Mutating an antibody Fv against a Dyella IraD/Gp25-like protein

The target was an IraD/Gp25-like domain-containing protein from Dyella, possibly a single domain of it.

Target sequence: MLLTDDQTDQRSLLRFGTEAVELLIQRDFSALADRFGYARAYDRRASEAIEVDLATCLAEAKQEVSHVTPWQTVKYFKPNDTNLFAVVECVVRMPEGASVLVELIVREGGSGRHVSLEDISLA

Starting heavy (HC) and light (LC) chains, each numbered sequentially: VH: QVQLKESGPGLVAPSQSLSITCTVSGFSDKNATDNWIRQPPGKGLEWLGMINGDGQAVYNSALKSRLSITKDNSKSQVFLKMNSLQTDDTARYYCARLNYPSKSSIRPEYWGQGTLVTVSA VL: DIQMTQTTSSLSASLGDRVTISCRASHDVLIMLNWYQQKPDGTLKLLIYYEDVLESGVPSRFSGSGSGTDYSLTISNLEQEDVATYFCQQKYFYPRTFGGGTKLEIK

Computed backbone of the complex, before any changes:
């Protein structure tokens, strides 16, 4: 998703993280992929890759209820040669009880800054 | 100008089934989530369930055994079915659509006007 | 289920006033909190999502604040068209749940 200059502050980036979490919780993988993409899709269709990777996380949790308190953060990178601007990290409890880490990355590109879904992992 | 309109039976006898149709006009967006909400007279709002653009539904667990939410994207219609009606199912029933446009950070949400369903002998 | 509580069921105010409506969740909802307006004719619309983001077309005199379990809706410069019942809703956990509503009237 291409960001305007007004959308790179901490509150705006937290809201993009919140949107990604909302779509993941409601299992709307097509909308999630269309809005944010998925860096770990590789040769797979992005929505299918998100679904499979979430299912893998839930299987690894063995349906145990997580005691991790949900949280969100934004971390800004200092100027660098890798085009990384910020990371948004969201830990969320899924309805199945497992806790998942959702990571979004904001990168500098030719047309401006873009936020994308980077990874989904067990928290 | 997206508009939603609920069409329901008005009056239904106890133990019968309720069917309500939500018709969406104005445009079609594949990335949308449709919700059903009801409000008994003089009471608050109760979320009944939702269906996403891929046709996957989630229900309020208190009502799950009686609910079915389906959709027909070709007709821009979303359907609510509720079995085994009782008088406490008397309420105004609303549909609402949340759009997720792929090229916009805007997330518009639209509501129908609601349709009153009275369950009475 | 996450219980949403609006302790003020009704309030009266004058045109031009600033009013604040409170909402408390039984659990942290991670700013996944909406505010809705229901007009006297039953019409519902979204005002604010994700705690403080205004829906398109909503006047800037509406604002939201809060975090965790405690949230507020503020209406500045109250107008006659603001006569309505206001509901909070959490979207973090299923079932999605609403507060009991706060009815706003003009004196």

All structures and changes in binding described here were computed, and none was measured.

The first mutant, HC Y100T + LC D52N, had far lower predicted affinity than the starting design. HC Tyr100, in CDR-H3, had packed against target Leu23, Ala31 and Arg35 and hydrogen-bonded to Gln26. LC Asp52, in CDR-L2, had formed salt bridges with target Arg11 and Arg15. The mutant could not be placed reliably, perhaps because it gave up both a large ring and a complementary charge.

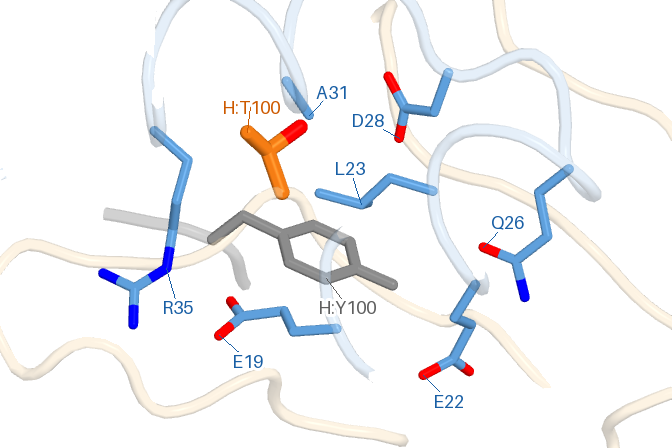
HC Y100T is shown near target Leu23, Gln26, Ala31 and Arg35, with the old side chain gray, the new one orange and the target blue. Each close-up shows one of several predicted models, with close polar atoms joined by dashes; the text counts only contacts that most of the models share.

With LC M32L + LC Y94F, predicted affinity rose. In CDR-L1, Leu32 kept methionine's contacts with target Thr18 and Glu22 but lost Val21. In CDR-L3, Phe94 lay against target Gln26 as tyrosine had, so the hydroxyl appeared dispensable. The contacts do not explain the gain, though leucine has less flexibility to lose on binding. This mutant became the current lead.

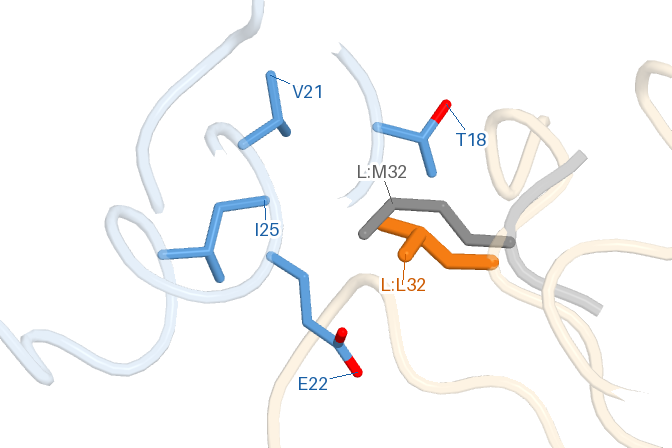
LC M32L is shown with target Thr18, Val21, Glu22 and Ile25.

HC D54S + LC L30G sent predicted affinity down sharply. HC Asp54, in CDR-H2, had hydrogen-bonded to target Ser30 despite the like charge of nearby Asp28, and LC Leu30 had rested on target Pro70. No dependable model emerged. Glycine may have loosened CDR-L1, but its effect cannot be separated from that of the serine.

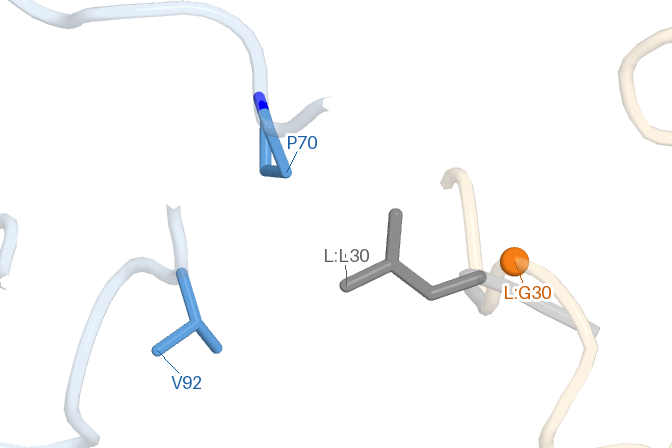
LC L30G, overlaid on the lead's pose, is shown with target Pro70 and Val92.

HC Y100I + LC Y92L left predicted affinity about level, and the lead was kept. HC Ile100 retained only the contact with target Ala31. LC Leu92 touched target Pro70, giving up tyrosine's packing on Ile25 and Val92 and its hydrogen bond to the Arg93 backbone. New contacts, from LC Leu30 to target Thr18 and LC Phe93 to target Pro70, may have compensated.

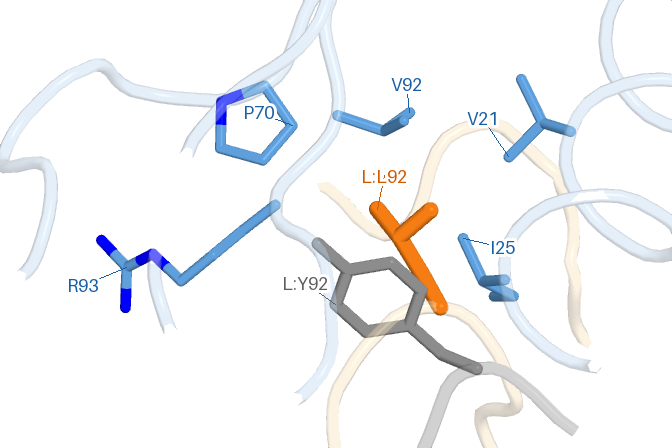
LC Y92L is shown with target Ile25, Pro70, Val92 and Arg93.

For HC Y100F + HC S105A, predicted affinity was essentially unchanged, so neither mutation was adopted. Phe100 preserved the ring's packing without the hydrogen bond to target Gln26. Ala105 still touched target Phe16 but lost hydrogen bonds to Gln7 and Arg35. These polar contacts seemed to add little, possibly because water can satisfy the same groups.

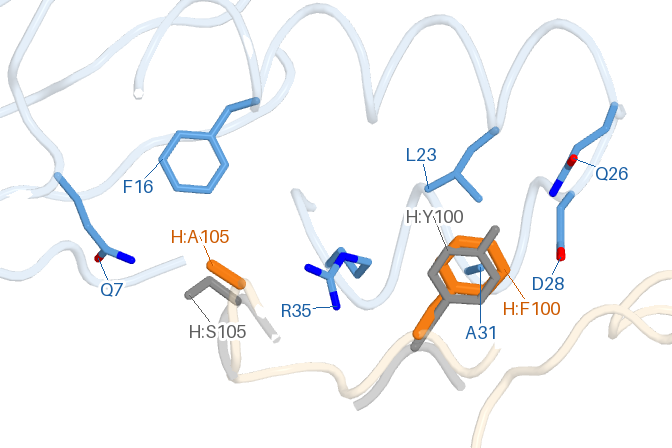
HC Y100F + HC S105A is shown with target Gln7, Phe16, Leu23, Gln26 and Arg35.

Predicted affinity fell steeply with LC L30S + LC Y50F. Tyr50, in CDR-L2, had lain along the target helix at Arg15, Thr18, Glu19 and Glu22, hydrogen-bonding to Glu22. Phenylalanine cannot make that bond, and serine put a polar group where Leu30 had met target Pro70. Either could have mattered, as the binding mode was left uncertain.

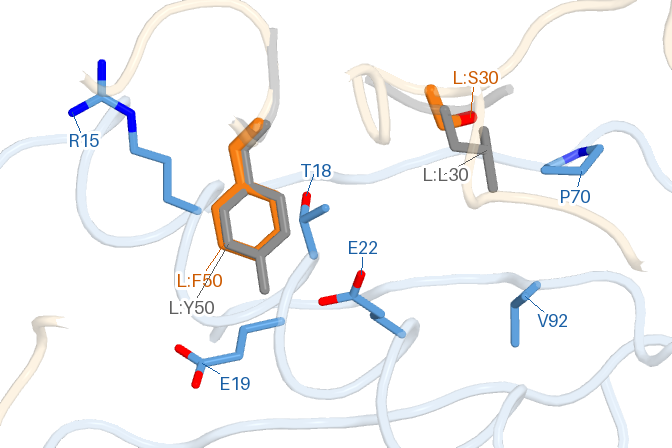
LC L30S + LC Y50F is shown with target Arg15, Thr18, Glu19, Glu22 and Pro70.

HC Y100R + HC I106L also produced a large fall in predicted affinity, with no trustworthy pose. Ile106 had only grazed target Arg35. Arginine at position 100 would bring a positive charge to a site lined by that same arginine and the nonpolar Leu23 and Ala31, making it the likelier cause.

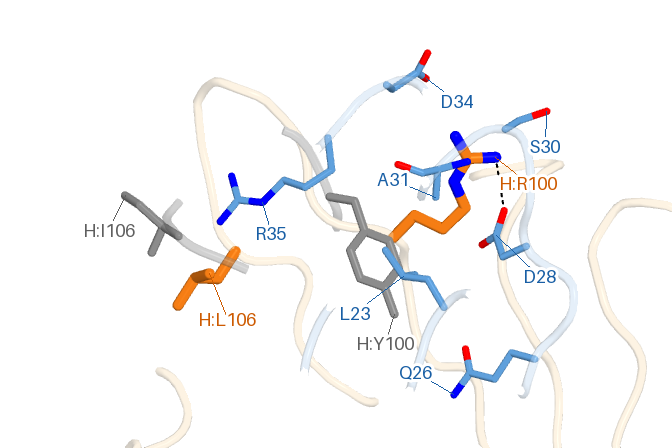
HC Y100R + HC I106L is shown with target Leu23, Ala31, Asp34 and Arg35.

HC Y100F + LC F93I lowered predicted affinity. HC Phe100 again kept its packing. LC Ile93 met target Pro95, whereas phenylalanine had brushed Arg93, and HC Met50 lost contact with target Gln26. Since HC Y100F had been tolerated in another pairing, suspicion falls on LC F93I.

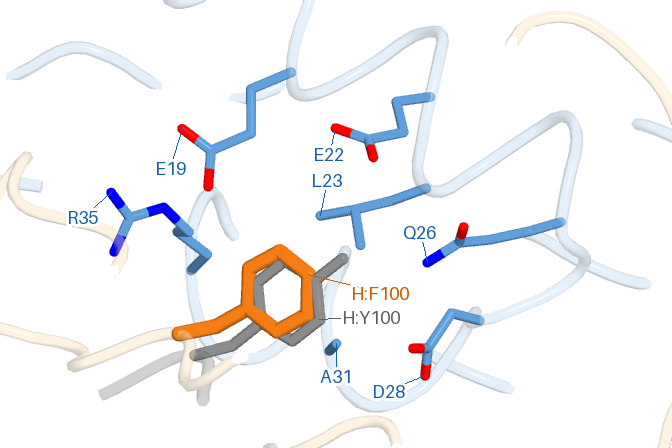
HC Y100F is shown with target Leu23, Gln26, Ala31 and Arg35.

HC V58F + HC R107L raised predicted affinity. Val58, in CDR-H2, had made no lasting contact, but the larger phenylalanine reached target Gln26 and Arg27. Nearby, HC Asn52 and Asp54 gained hydrogen bonds to the target backbone, and HC Gln56 met target Arg27. Leu107 traded a salt bridge with target Glu22 for packing on Glu19, a loss perhaps cushioned by LC Lys91, which also paired with Glu22. Both mutations entered the current lead.

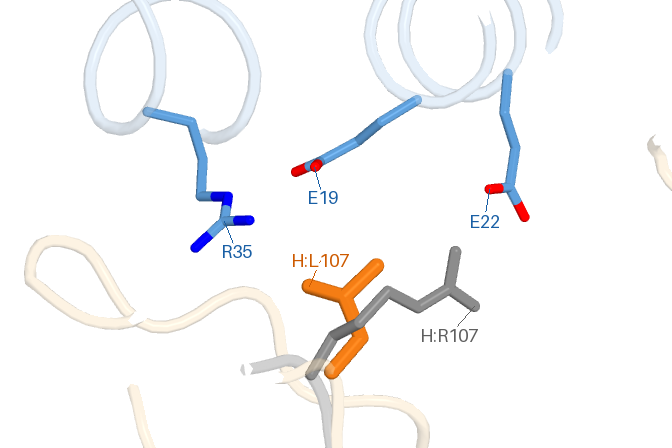
HC R107L is shown with target Glu19, Glu22 and Arg35.

With HC N52D + HC S102G, predicted affinity dropped far below the lead's. Asn52 had hydrogen-bonded to the backbone of target Gln26 and Arg27 and packed against Asp28, while Asp52 held none of these contacts. Aspartate lacks the amide's hydrogen-bond donor and was probably repelled by target Asp28. Gly102 swapped a glancing contact with target Asp34 for a backbone hydrogen bond to Arg35.

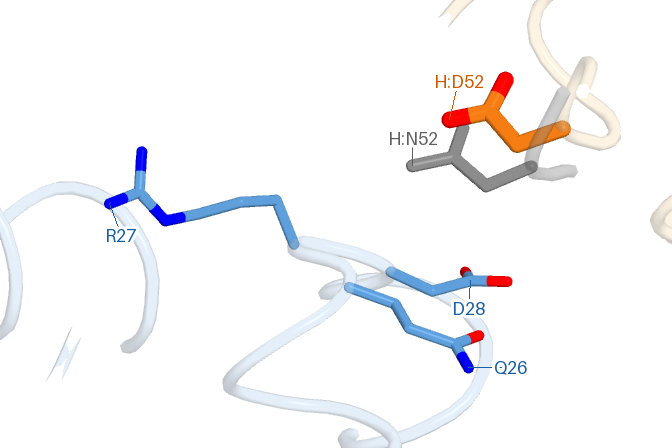
HC N52D is shown with target Gln26, Arg27 and Asp28.

HC P101G + LC Y92R cut predicted affinity severely and gave no credible complex. HC Pro101 had hydrogen-bonded through its backbone to target Arg35, and glycine may have relaxed the loop that positioned it. LC Arg92 would set a charge against target Ile25 and Val92, close to the like-charged Arg93.

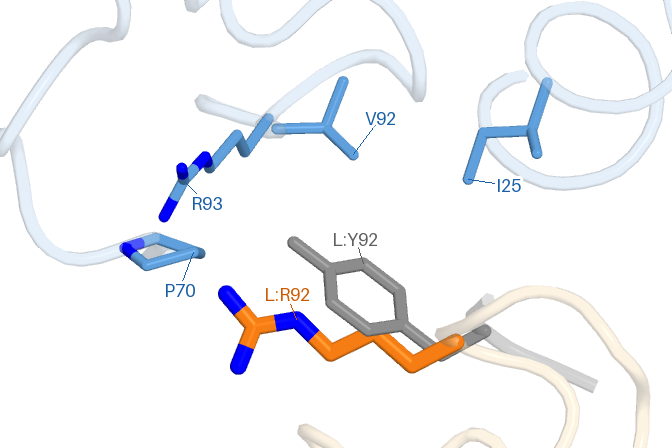
LC Y92R, overlaid on the lead's pose, is shown with target Ile25, Pro70, Val92 and Arg93.

Predicted affinity declined with HC M50S + HC F58Y. The short Ser50 no longer reached target Gln26, and HC Gln56 lost its contact with target Arg27. Tyr58 packed on both residues as phenylalanine had, so the missing methionine is the more plausible explanation.

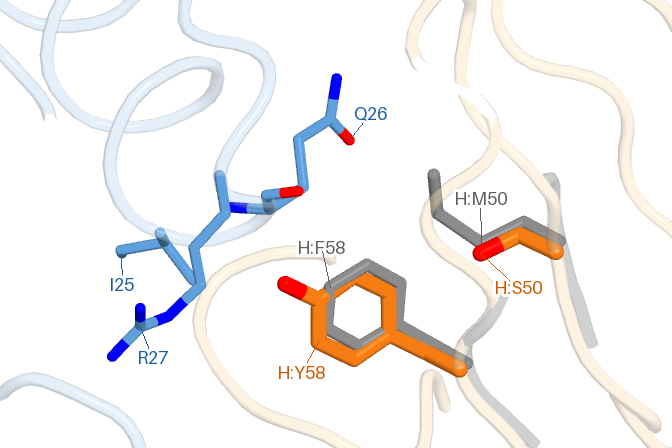
HC M50S + HC F58Y is shown with target Ile25, Gln26 and Arg27.

HC S102I + LC L32M reduced predicted affinity. HC Ile102 found no stable partner, and several heavy-chain contacts shifted, including the loss of HC Tyr100's packing on target Leu23. The restored LC Met32 regained target Val21. Both comparisons at this position were thus consistent with a preference for leucine, though neither isolated it.

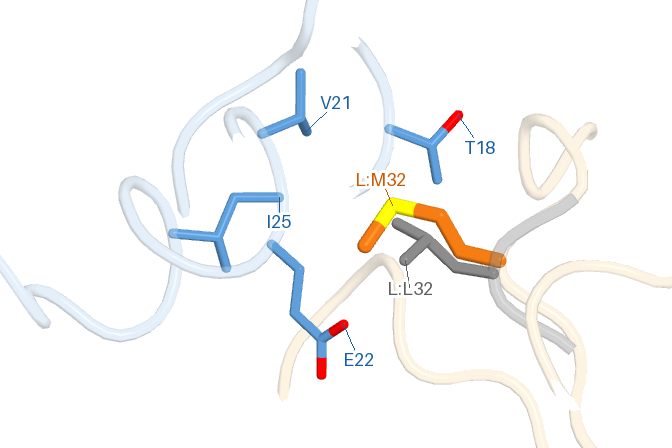
LC L32M is shown with target Thr18, Val21, Glu22 and Ile25.

For HC N31T + HC D54S, predicted affinity fell. Thr31, in CDR-H1, stayed against target Ala31 but lost asparagine's hydrogen bond to Asp34. Ser54 lost the hydrogen bonds to target Ser30. As in the earlier mutant containing HC D54S, removing the like charge near target Asp28 brought no net benefit.

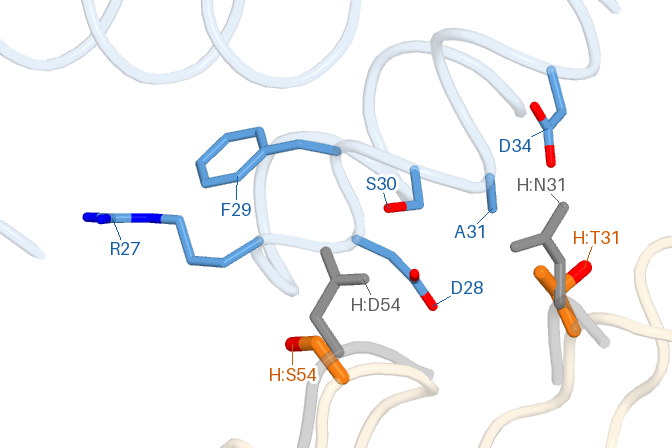
HC N31T + HC D54S is shown with target Asp28, Ser30, Ala31 and Asp34.

HC N52D + HC Y100L brought a steep fall in predicted affinity and an unresolved binding mode. Both the amide that bound the target backbone and the ring beside target Leu23 were gone. HC N52D had already accompanied a large drop, so this said little about leucine itself.

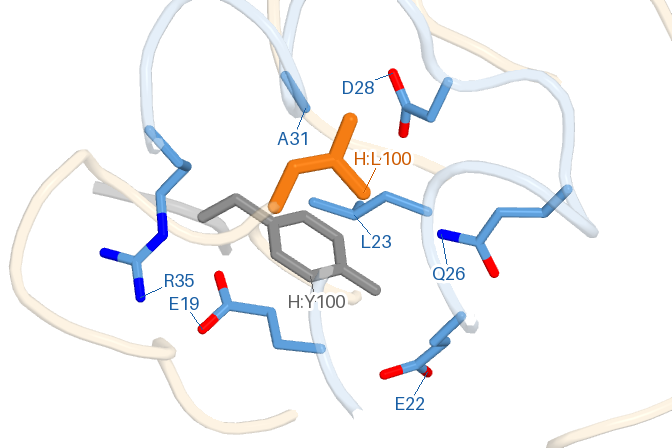
HC Y100L, overlaid on the lead's pose, is shown with target Leu23, Gln26, Ala31 and Arg35.

HC N31L + LC L30A increased predicted affinity. HC Leu31 gave up the hydrogen bond to target Asp34 but packed across Ser30, Ala31 and Asp34, which may suit this helix surface better. HC Ser102 now bonded to target Asp34, and HC Thr33 to target Gln26 and Asp28. LC Ala30 only skimmed target Thr18 and Pro70, suggesting that leucine's bulk was unnecessary there. Both mutations were kept.

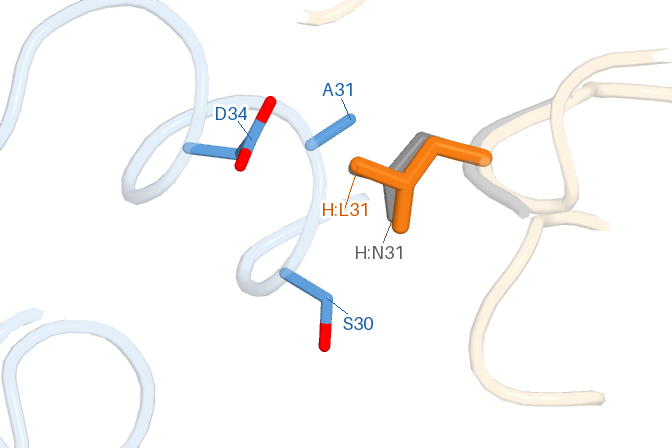
HC N31L is shown with target Ser30, Ala31 and Asp34.

This mutant was the best overall, with far higher predicted affinity than the start. It carried HC N31L + HC V58F + HC R107L + LC L30A + LC M32L + LC Y94F.

Final sequences: VH: QVQLKESGPGLVAPSQSLSITCTVSGFSDKLATDNWIRQPPGKGLEWLGMINGDGQAFYNSALKSRLSITKDNSKSQVFLKMNSLQTDDTARYYCARLNYPSKSSILPEYWGQGTLVTVSA VL: DIQMTQTTSSLSASLGDRVTISCRASHDVAILLNWYQQKPDGTLKLLIYYEDVLESGVPSRFSGSGSGTDYSLTISNLEQEDVATYFCQQKYFFPRTFGGGTKLEIK

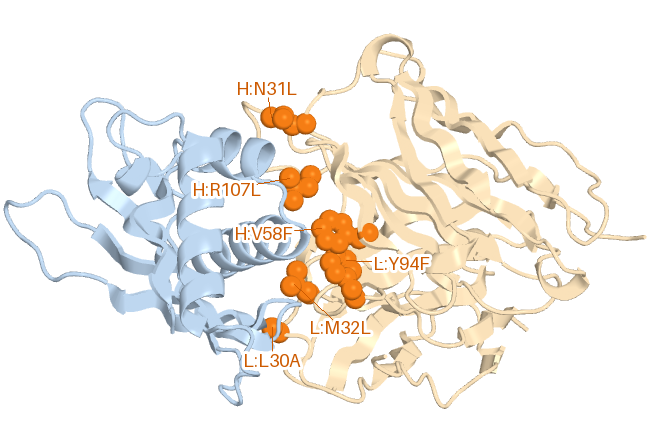
The final complex is shown with the target pale blue, the binder pale orange and the side chains that differ from the start as orange spheres.

For this target, the predictions favor added nonpolar packing around a preserved polar core, although paired mutations leave individual credit uncertain. On the heavy chain, they favor leucine at 31 against target Ala31, methionine at 50 and phenylalanine at 58 around target Gln26, and leucine at 107 beside target Glu19. HC Asn52 and Asp54 supply hydrogen bonds along target Gln26 to Ser30. HC Tyr100 covers target Leu23, Ala31 and Arg35, though phenylalanine and isoleucine were each tolerated in one pairing.

On the light chain, the favored design keeps Tyr50 and Lys91 at target Glu22, acidic residues at 51 and 52 facing target Arg11 and Arg15, and Tyr92 on the nonpolar patch of target Ile25, Pro70 and Val92. Alanine at 30, leucine at 32 and phenylalanine at 94 complete that face. The predictions argue against aspartate at HC 52, serine at HC 50 or 54, arginine at HC 100 or LC 92, glycine at HC 101, glycine or serine at LC 30, and removing the hydroxyl of LC Tyr50 or the charge of LC Asp52.